# Mutating an antibody Fv against a DUF192 domain-containing protein

Our target is a DUF192 domain-containing protein from a Candidatus Pacearchaeota archaeon: MVIFKFRHKSAEFSLNVFECKTILQKASGLMFRRKSGSLLFHFKKYTREPIHSFFCVPFLAIWFCDEKIVDFRYVKPWQLSVRSRKKFNKLLEIPNTDEKFAFFLDKFRKI

We start from this Fv, with each chain numbered sequentially and its residues marked H: for heavy or L: for light: VH: EVQLLESGGGLVQPGGSLRLSCAASGFTFSEYAMAWVRQAPGKGLEWVSLLSDDGGITYYADSVKGRFTISRDNSKNTLFLQMNRLRVEDTAVYFCVRLNTELEGTLDLWGRGTLVTVSS VL: DIQMTQSPSTLSASVGDRVTMTCRASQTILKNLAWYQQKPGKAPKLLIYQASNLQSGIPSRFSGSGSGTEFTLTISSLQPDDVATYYCQQNYGSMTFGLGTKVEIK

Predicted structure:
């Protein structure tokens, strides 16, 4: 686990994450996990590949292009295809089993 | 009208094979994850398998893993279950079901079922 | 693995009675619970999703409640058409059915 720091609306945030270097849509790291911390996925190329939430608890998805947040979503379980509006090379998944989930969900609400 | 219609059930000896089909109509089949749920005579409901809309996500119950294969042909609005090395314990009514993501991942459409009997 | 325990296994009541059946999860599932009705010789039918949301076309005498580990299905006034077996199902990170509650008329 490492501390991941990022900015949103001039505020800095930090979160303990497990780093994942590769991710395929079929190999969601939250699948079948009822007790998980947050996951940070790294992609070698900019992509718009969708994610899914089959067999997942609810989570907050935050997509990054380099250091900049380009999209975020509350993802309900059992969704087939969830996409960022823009290309990204990092994805942060904060599951509802992470103790910081409620805090980040409040900060990343759609207005 | 929205419906699912299973076929391919019947009597088979242990060790035999059957292929179940499920014809979907009245909805855009290619947009939905589909599953098979079975019910042994006088018993409760048991998950068998699940397949996502594009086939990228599969699930098998431990009791059928390695013996059953779920598949779909979206051009023909059809779901399949290939059942190999059948056992007496596989005797059940097999239901084709639709998973609805708008209803929080519940099974909102069920076929009438097809009976599979495995007996010597 | 989340186990779902339904009680009672069989429930006998008179037409017009308020009936209540329960479903207990072995660990919290929040509100990720559905209820299904299966009449004899028929396929199951979705009644309630997310513990308390009534599916379209289901009579208003059916209601669901609960969260966490304890859930209840209530029929406010039992009708002959409600003779069935009722299954709960969790869909929190996986899927598991309960064993069912069979409802009969006295």
């Amino acid at each position: 686990m490492v501390i991941f720091k990022f900015r949103h609306k001039s505020a800095e945030f930090s979160l303990n994450v497990f780093e994942c270097k590769t991710i395929l849509q079929k190999a969601s790291g939250l699948m079948f996990r009822r007790k998980s911390g947050s996951l940070l996925f790294h992609f070698k190329k900019y992509t718009r590949e969708p994610i899914h939430s089959f067999f997942c608890v609810p989570f907050l998805a935050i997509w990054f292009c380099d250091e900049k947040i380009v999209d975020f979503r509350y993802v309900k379980p059992w969704q087939l295809s969830v996409r960022s509006r823009k290309k990204f090379n990092k994805l942060l998944e904060i599951p509802n089993t992470d103790e910081k989930f409620a805090f980040f969900l409040d900060k990343f609400r759609k207005i | 009208e929205v419906q699912l219609l299973e076929s391919g059930g019947g009597l088979v000896q242990p060790g035999g094979s059957l292929r179940l089909s499920c014809a979907a109509s009245g909805f855009t089949f290619s947009e939905y994850a589909m599953a098979w749920v079975r019910q042994a005579p006088g018993k409760g409901l048991e998950w068998v398998s699940l397949l996502s809309d594009d086939g990228g996500i599969t699930y098998y119950a431990d009791s059928v893993k390695g013996r059953f294969t779920i598949s779909r042909d979206n051009s023909k609005n059809t779901l399949f279950l290939q059942m190999n090395r059948l056992r007496v314990e596989d005797t059940a009514v097999y239901f084709c079901v639709r998973l609805n993501t708008e209803l929080e991942g519940t099974l909102d459409l069920w076929g009438r079922g097809t009976l599979v009997t495995v007996s010597s | 693995d989340i186990q779902m325990t339904q009680s009672p296994s069989t429930l006998s009541a008179s037409v017009g009675d308020r009936v209540t059946m329960t479903c207990r999860a072995s660990q919290t599932i929040l509100k990720n619970l559905a209820w299904y009705q299966q009449k004899p010789g028929k396929a199951p039918k979705l009644l309630i999703y997310q513990a308390s949301n009534l599916q379209s076309g289901i009579p208003s005498r059916f209601s669901g409640s609960g969260s966490g580990t304890e859930f209840t299905l209530t029929i406010s006034s039992l009708q002959p058409d409600d003779v069935a077996t009722y299954y709960c199902q969790q869909n929190y990170g996986s899927m598991t059915f309960g064993l069912g509650t069979k409802v009969e008329i006295k």

Every structure and every change in binding we discuss comes from a computational prediction, and none has been measured.

## Serine in place of H:Gly56

Our first candidate puts serine in place of H:Gly56, and it ranks about level with the parent sequence, meaning the best design so far. Neither residue makes a steady contact with the target from this spot in CDR-H2, so the added hydroxyl seems to have little to work with. We keep the glycine.

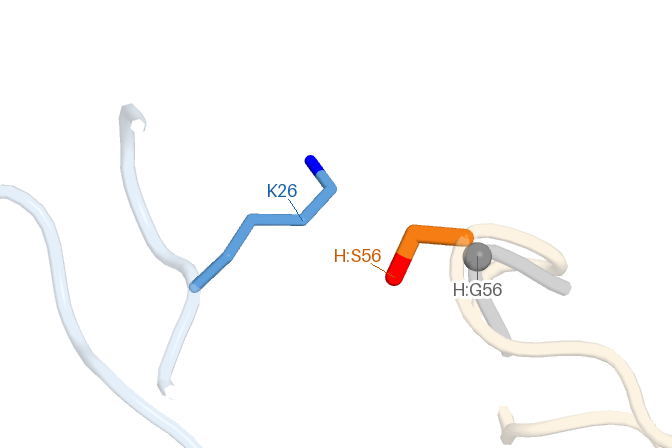
Serine in place of H:Gly56 near target Lys26, with the old residue in gray, the new in orange and the target in blue. The close-ups each come from a single predicted structure, whose polar contacts are dashed; only those that persist from model to model count as bonds in the text.

## Tyrosine in place of H:Gly105

Tyrosine in place of H:Gly105 gives us a far poorer predicted binder. The glycine, in CDR-H3, only grazes the target's Trp78, and with tyrosine there the complex cannot be modelled reliably. Perhaps the ring has no room, or the loop needs the backbone freedom of glycine. We drop the mutation.

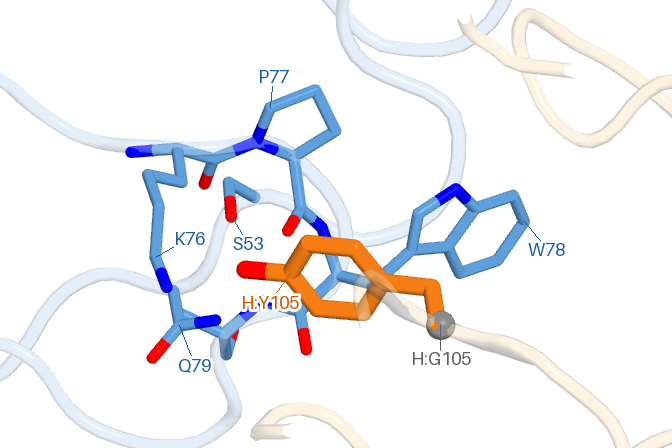
Tyrosine in place of H:Gly105, laid onto the parent's pose near target Lys76, Pro77, Trp78 and Gln79.

## Glutamine in place of L:Gly93

Over in CDR-L3, glutamine in place of L:Gly93 leaves the ranking essentially unchanged. Where glycine only brushes the target, glutamine rests against its Arg34, Phe55 and Val57, and H:Trp47 also picks up Phe55. But Arg34 loses its contact with L:Ile2 and its hydrogen bond from L:Ser94. The gains and losses plausibly cancel, and the parent sequence stands.

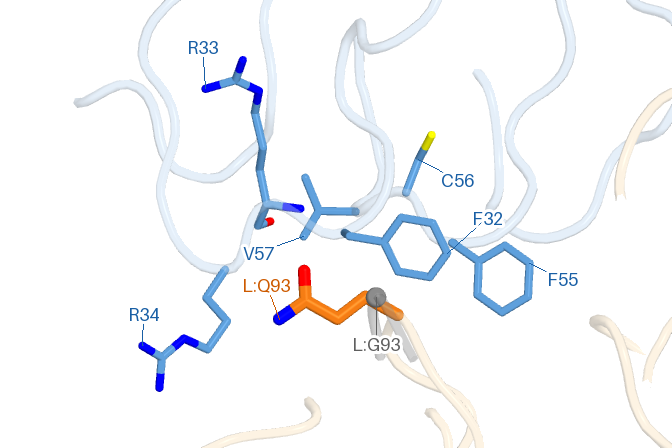
Glutamine in place of L:Gly93, with target Arg34, Phe55 and Val57.

## Serine in place of H:Thr101

With serine in place of H:Thr101, the modelled interface improves. The threonine, in CDR-H3, simply leans on the target's Trp78. Serine instead hydrogen-bonds to that tryptophan's backbone, while its own backbone bonds to target Gln79. Both side chains carry a hydroxyl, so shedding the methyl group may let the loop settle into better bonding geometry.

Farther away, target Arg34 gains a salt bridge with L:Asp1 and packing from L:Tyr92. This candidate becomes the parent sequence.

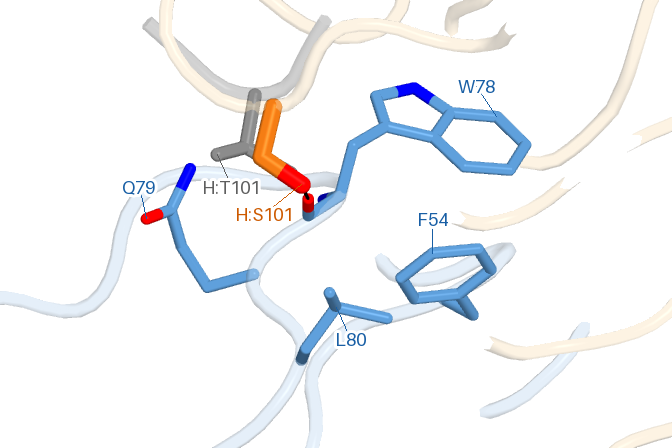
Serine in place of H:Thr101, with target Phe54, Trp78, Gln79 and Leu80.

## Glutamine in place of H:Asp53

Glutamine in place of H:Asp53 ranks much like the parent sequence. Either side chain at this CDR-H2 position lies against the target's Leu80, although H:Leu99 now loses touch with target Phe54. Removing the charge while lengthening the side chain brings no net predicted benefit, so aspartate stays.

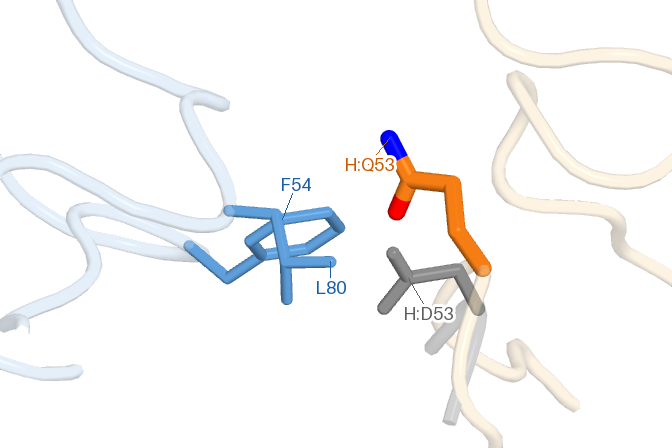
Glutamine in place of H:Asp53, beside target Phe54 and Leu80.

## Valine in place of L:Gly93

Now take valine in place of L:Gly93, which is a better predicted binder. Glycine's glancing contacts give way to packing against the target's Phe32, Arg33 and Arg34. There is a price, as L:Tyr92 gives up a backbone hydrogen bond to Arg34 and a hydrogen bond to target Asn96.

Why should valine help when glutamine does not? A compact, nonpolar branch may fit better between the phenylalanine ring and the arginines' hydrocarbon stems, and it spares the hold that L:Ile2 and L:Ser94 have on Arg34. We carry valine forward.

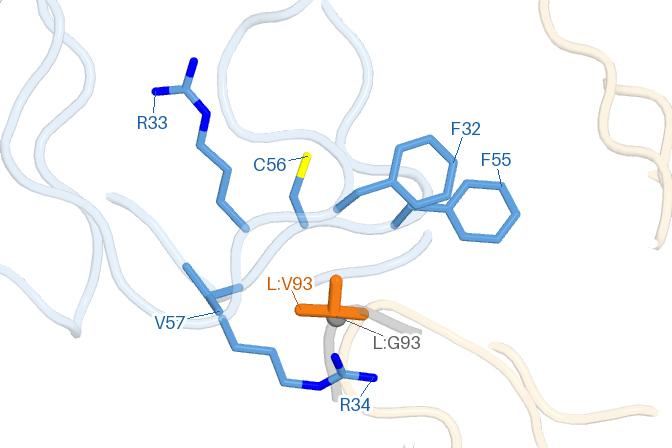
Valine in place of L:Gly93, with target Phe32, Arg33 and Arg34.

## Glutamine in place of L:Tyr92

Next door, glutamine in place of L:Tyr92 ranks worse. Tyrosine lies against the target's Arg34 and Val57, whereas glutamine offers only a backbone hydrogen bond to Arg34. L:Val93 also slips off target Arg33. That bond apparently cannot pay for the broad surface of the ring, so we retain tyrosine.

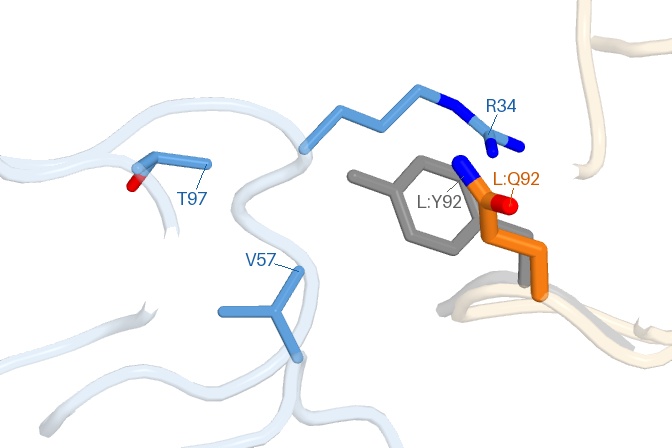
Glutamine in place of L:Tyr92, near target Arg34, Val57 and Thr97.

## Leucine in place of L:Ser94

The modelled interface deteriorates sharply with leucine in place of L:Ser94. This CDR-L3 serine hydrogen-bonds to the target's Arg34, which leucine's larger, nonpolar side chain cannot do. The candidate yields no dependable binding arrangement, so we can only suspect the missing hydroxyl, the added bulk or both. The parent sequence is unchanged.

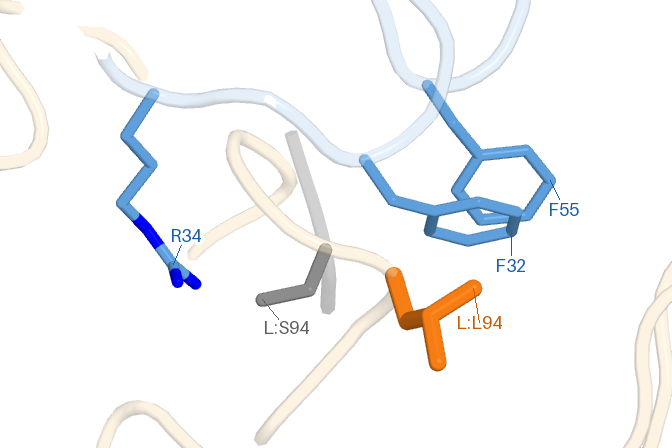
Leucine in place of L:Ser94, superimposed on the parent's pose with target Phe32, Arg34 and Phe55.

## Asparagine in place of H:Asp53 and threonine in place of L:Ser94

This candidate has both asparagine in place of H:Asp53 and threonine in place of L:Ser94, and it ranks better. Each new residue keeps the old one's job: asparagine sits against the target's Leu80, and threonine hydrogen-bonds to its Arg34. Around them, L:Tyr92 recovers its backbone bond to Arg34, while L:Val93 loses contact with target Arg33.

A neutral amide may be more comfortable beside leucine, though glutamine there brings no gain. Threonine may steady the loop while preserving the hydroxyl. We cannot divide the credit, and both mutations enter the parent sequence.

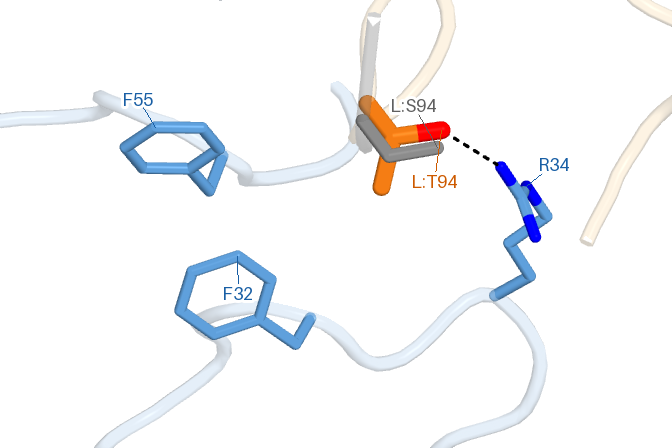
Threonine in place of L:Ser94, with target Phe32, Arg34 and Phe55.

## Glycine in place of H:Leu50

Put glycine in place of H:Leu50 and we have a much poorer predicted binder. From CDR-H2, leucine presses against the target's Phe54 and Phe55, a natural match of hydrocarbon to aromatic rings. With glycine, the Fv cannot be placed with confidence, possibly because a hollow opens in that hydrophobic patch. Leucine remains.

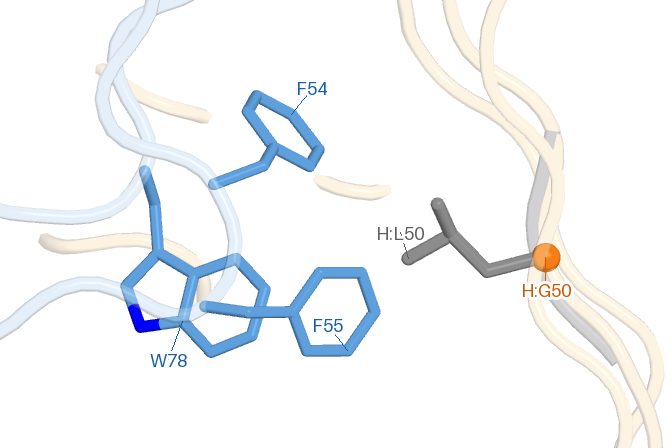
Glycine in place of H:Leu50, laid onto the parent's pose with target Phe54, Phe55 and Trp78.

## Glycine in place of L:Tyr92

With glycine in place of L:Tyr92, the modelled interface deteriorates. We lose the packing against target Arg34 and Val57 and the backbone bond to Arg34, leaving only faint contact with the target's Cys56, Pro77 and Trp78. L:Thr94 does reach target Phe32, but apparently that is too little. As with glutamine, the ring seems to be missed, and we keep it.

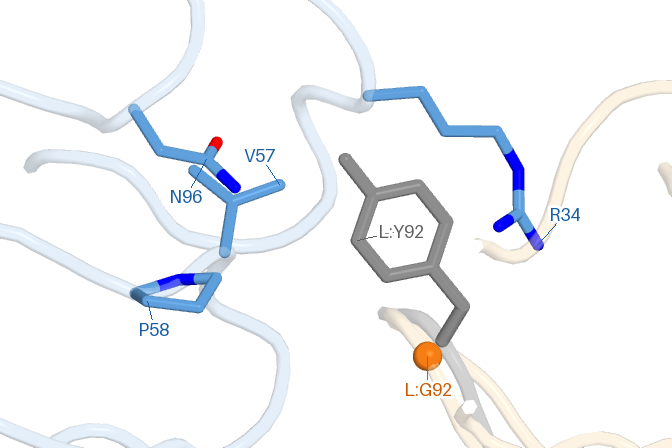
Glycine in place of L:Tyr92, near target Arg34, Val57, Pro58 and Asn96.

## Leucine in place of H:Ser101

Leucine in place of H:Ser101 ranks far worse. It trades serine's hydrogen bonds with the target's Trp78 and Gln79 for nonpolar contact with Phe54 and Trp78. Although L:Leu30 gains target Pro58, both H:Ala33 and H:Leu99 come away from Phe54, and H:Asn53 leaves target Leu80. The larger side chain seems to make its contacts at its neighbours' expense. We stay with serine.

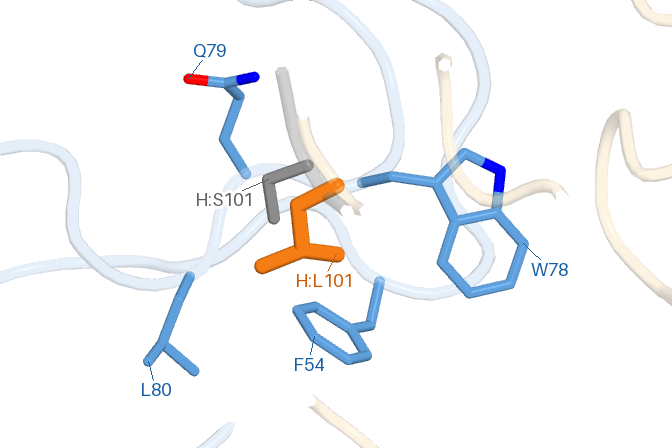
Leucine in place of H:Ser101, among target Phe54, Trp78, Gln79 and Leu80.

## Histidine in place of L:Gln55

Histidine in place of L:Gln55 makes no appreciable difference to predicted binding. Neither residue at this CDR-L2 position engages the target in a sustained way, which probably explains the indifference. The mutation is not carried forward.

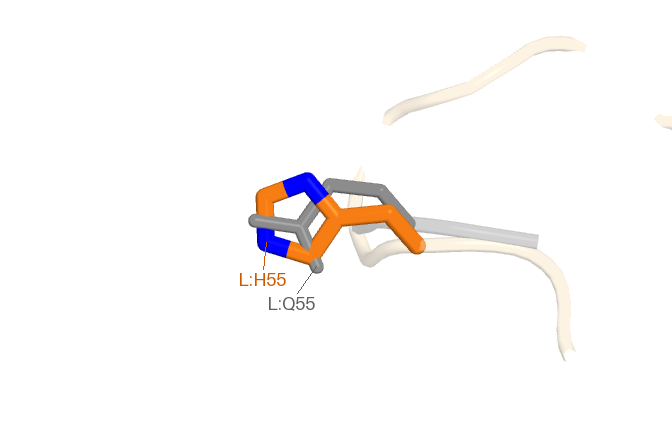
Histidine in place of L:Gln55, with no target residue near enough to draw.

## Phenylalanine in place of H:Asn53

The candidate with phenylalanine in place of H:Asn53 is a far poorer predicted binder. You might expect a hydrophobic ring to suit the target's Leu80, and it does touch that residue, just as asparagine does. The contacts therefore do not explain the drop. We keep asparagine.

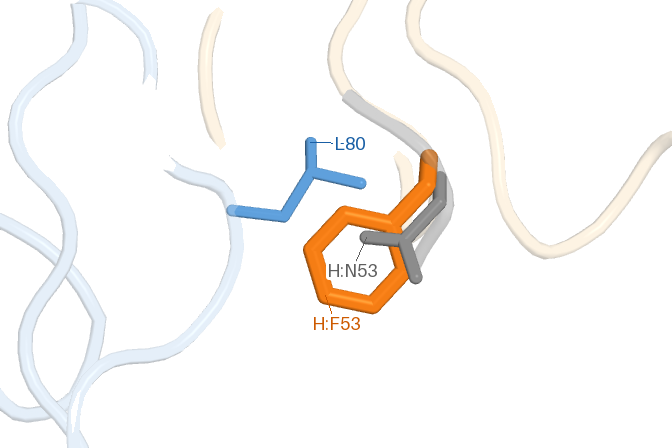
Phenylalanine in place of H:Asn53, beside target Leu80.

## Tryptophan in place of L:Asn91

With tryptophan in place of L:Asn91, the modelled interface deteriorates greatly. Both residues, in CDR-L3, rest on the target's Trp78 and hydrogen-bond to it through their backbone. What disappears is the neighbouring backbone bond from L:Tyr92 to target Arg34. The bulky indole may shift the loop, though that lost bond hardly accounts for so large a fall. Asparagine stays.

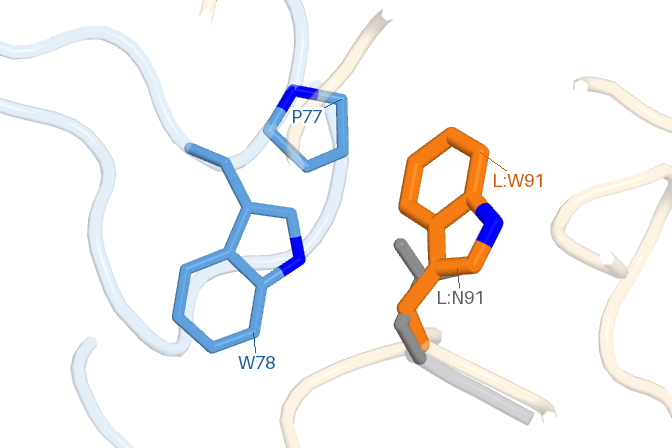
Tryptophan in place of L:Asn91, with target Pro77 and Trp78.

## Glycine in place of L:Val93

Glycine in place of L:Val93 restores the starting residue, and the candidate ranks far worse. Valine's packing against the target's Phe32 and Arg34 fades to glancing contact, and a new contact between L:Thr94 and Phe32 does not compensate. This supports the idea that valine still matters in its changed surroundings, and we keep it.

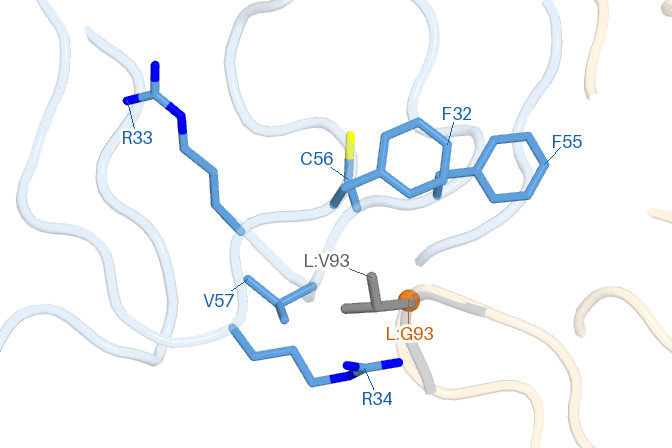
Glycine in place of L:Val93, near target Phe32, Arg34, Phe55 and Cys56.

## The resulting design and what this target wants

Our best design overall is: VH: EVQLLESGGGLVQPGGSLRLSCAASGFTFSEYAMAWVRQAPGKGLEWVSLLSNDGGITYYADSVKGRFTISRDNSKNTLFLQMNRLRVEDTAVYFCVRLNSELEGTLDLWGRGTLVTVSS VL: DIQMTQSPSTLSASVGDRVTMTCRASQTILKNLAWYQQKPGKAPKLLIYQASNLQSGIPSRFSGSGSGTEFTLTISSLQPDDVATYYCQQNYVTMTFGLGTKVEIK

It carries asparagine in place of H:Asp53, serine in place of H:Thr101, valine in place of L:Gly93 and threonine in place of L:Ser94. It ranks far better than the start, and its predicted interface is moderately confident.

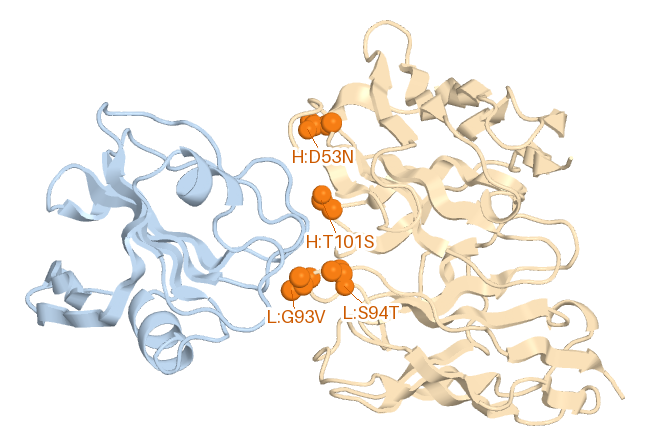
The whole final complex, with the target pale blue, the binder pale orange and the changed side chains as orange spheres.

So what do the predictions favor on this surface of loops? First, they favor hydrophobic cover for the target's aromatic residues. H:Ala33, H:Leu50, H:Ile57, H:Tyr59 and H:Leu99 gather around Phe54 and Phe55, while H:Leu99, L:Asn91 and L:Met95 meet Trp78. Beside that tryptophan, they prefer a small hydrogen-bonding residue, H:Ser101, with H:Glu104 forming a salt bridge to target Lys76.

Second, they favor surrounding the target's Arg34 with an aromatic ring at L:Tyr92, a compact nonpolar branch at L:Val93 and a small hydroxyl-bearing side chain at L:Thr94, joined by the negative charge of L:Asp1. Near target Leu80, a polar residue such as H:Asn53 fares much better than phenylalanine.

Finally, the predictions argue against stripping the side chains from H:Leu50, L:Tyr92 or L:Val93, and against putting bulky ones at H:Asn53, H:Ser101, H:Gly105, L:Asn91 or L:Thr94. The predicted gains here come from modest changes in size and chemistry at positions already next to the target.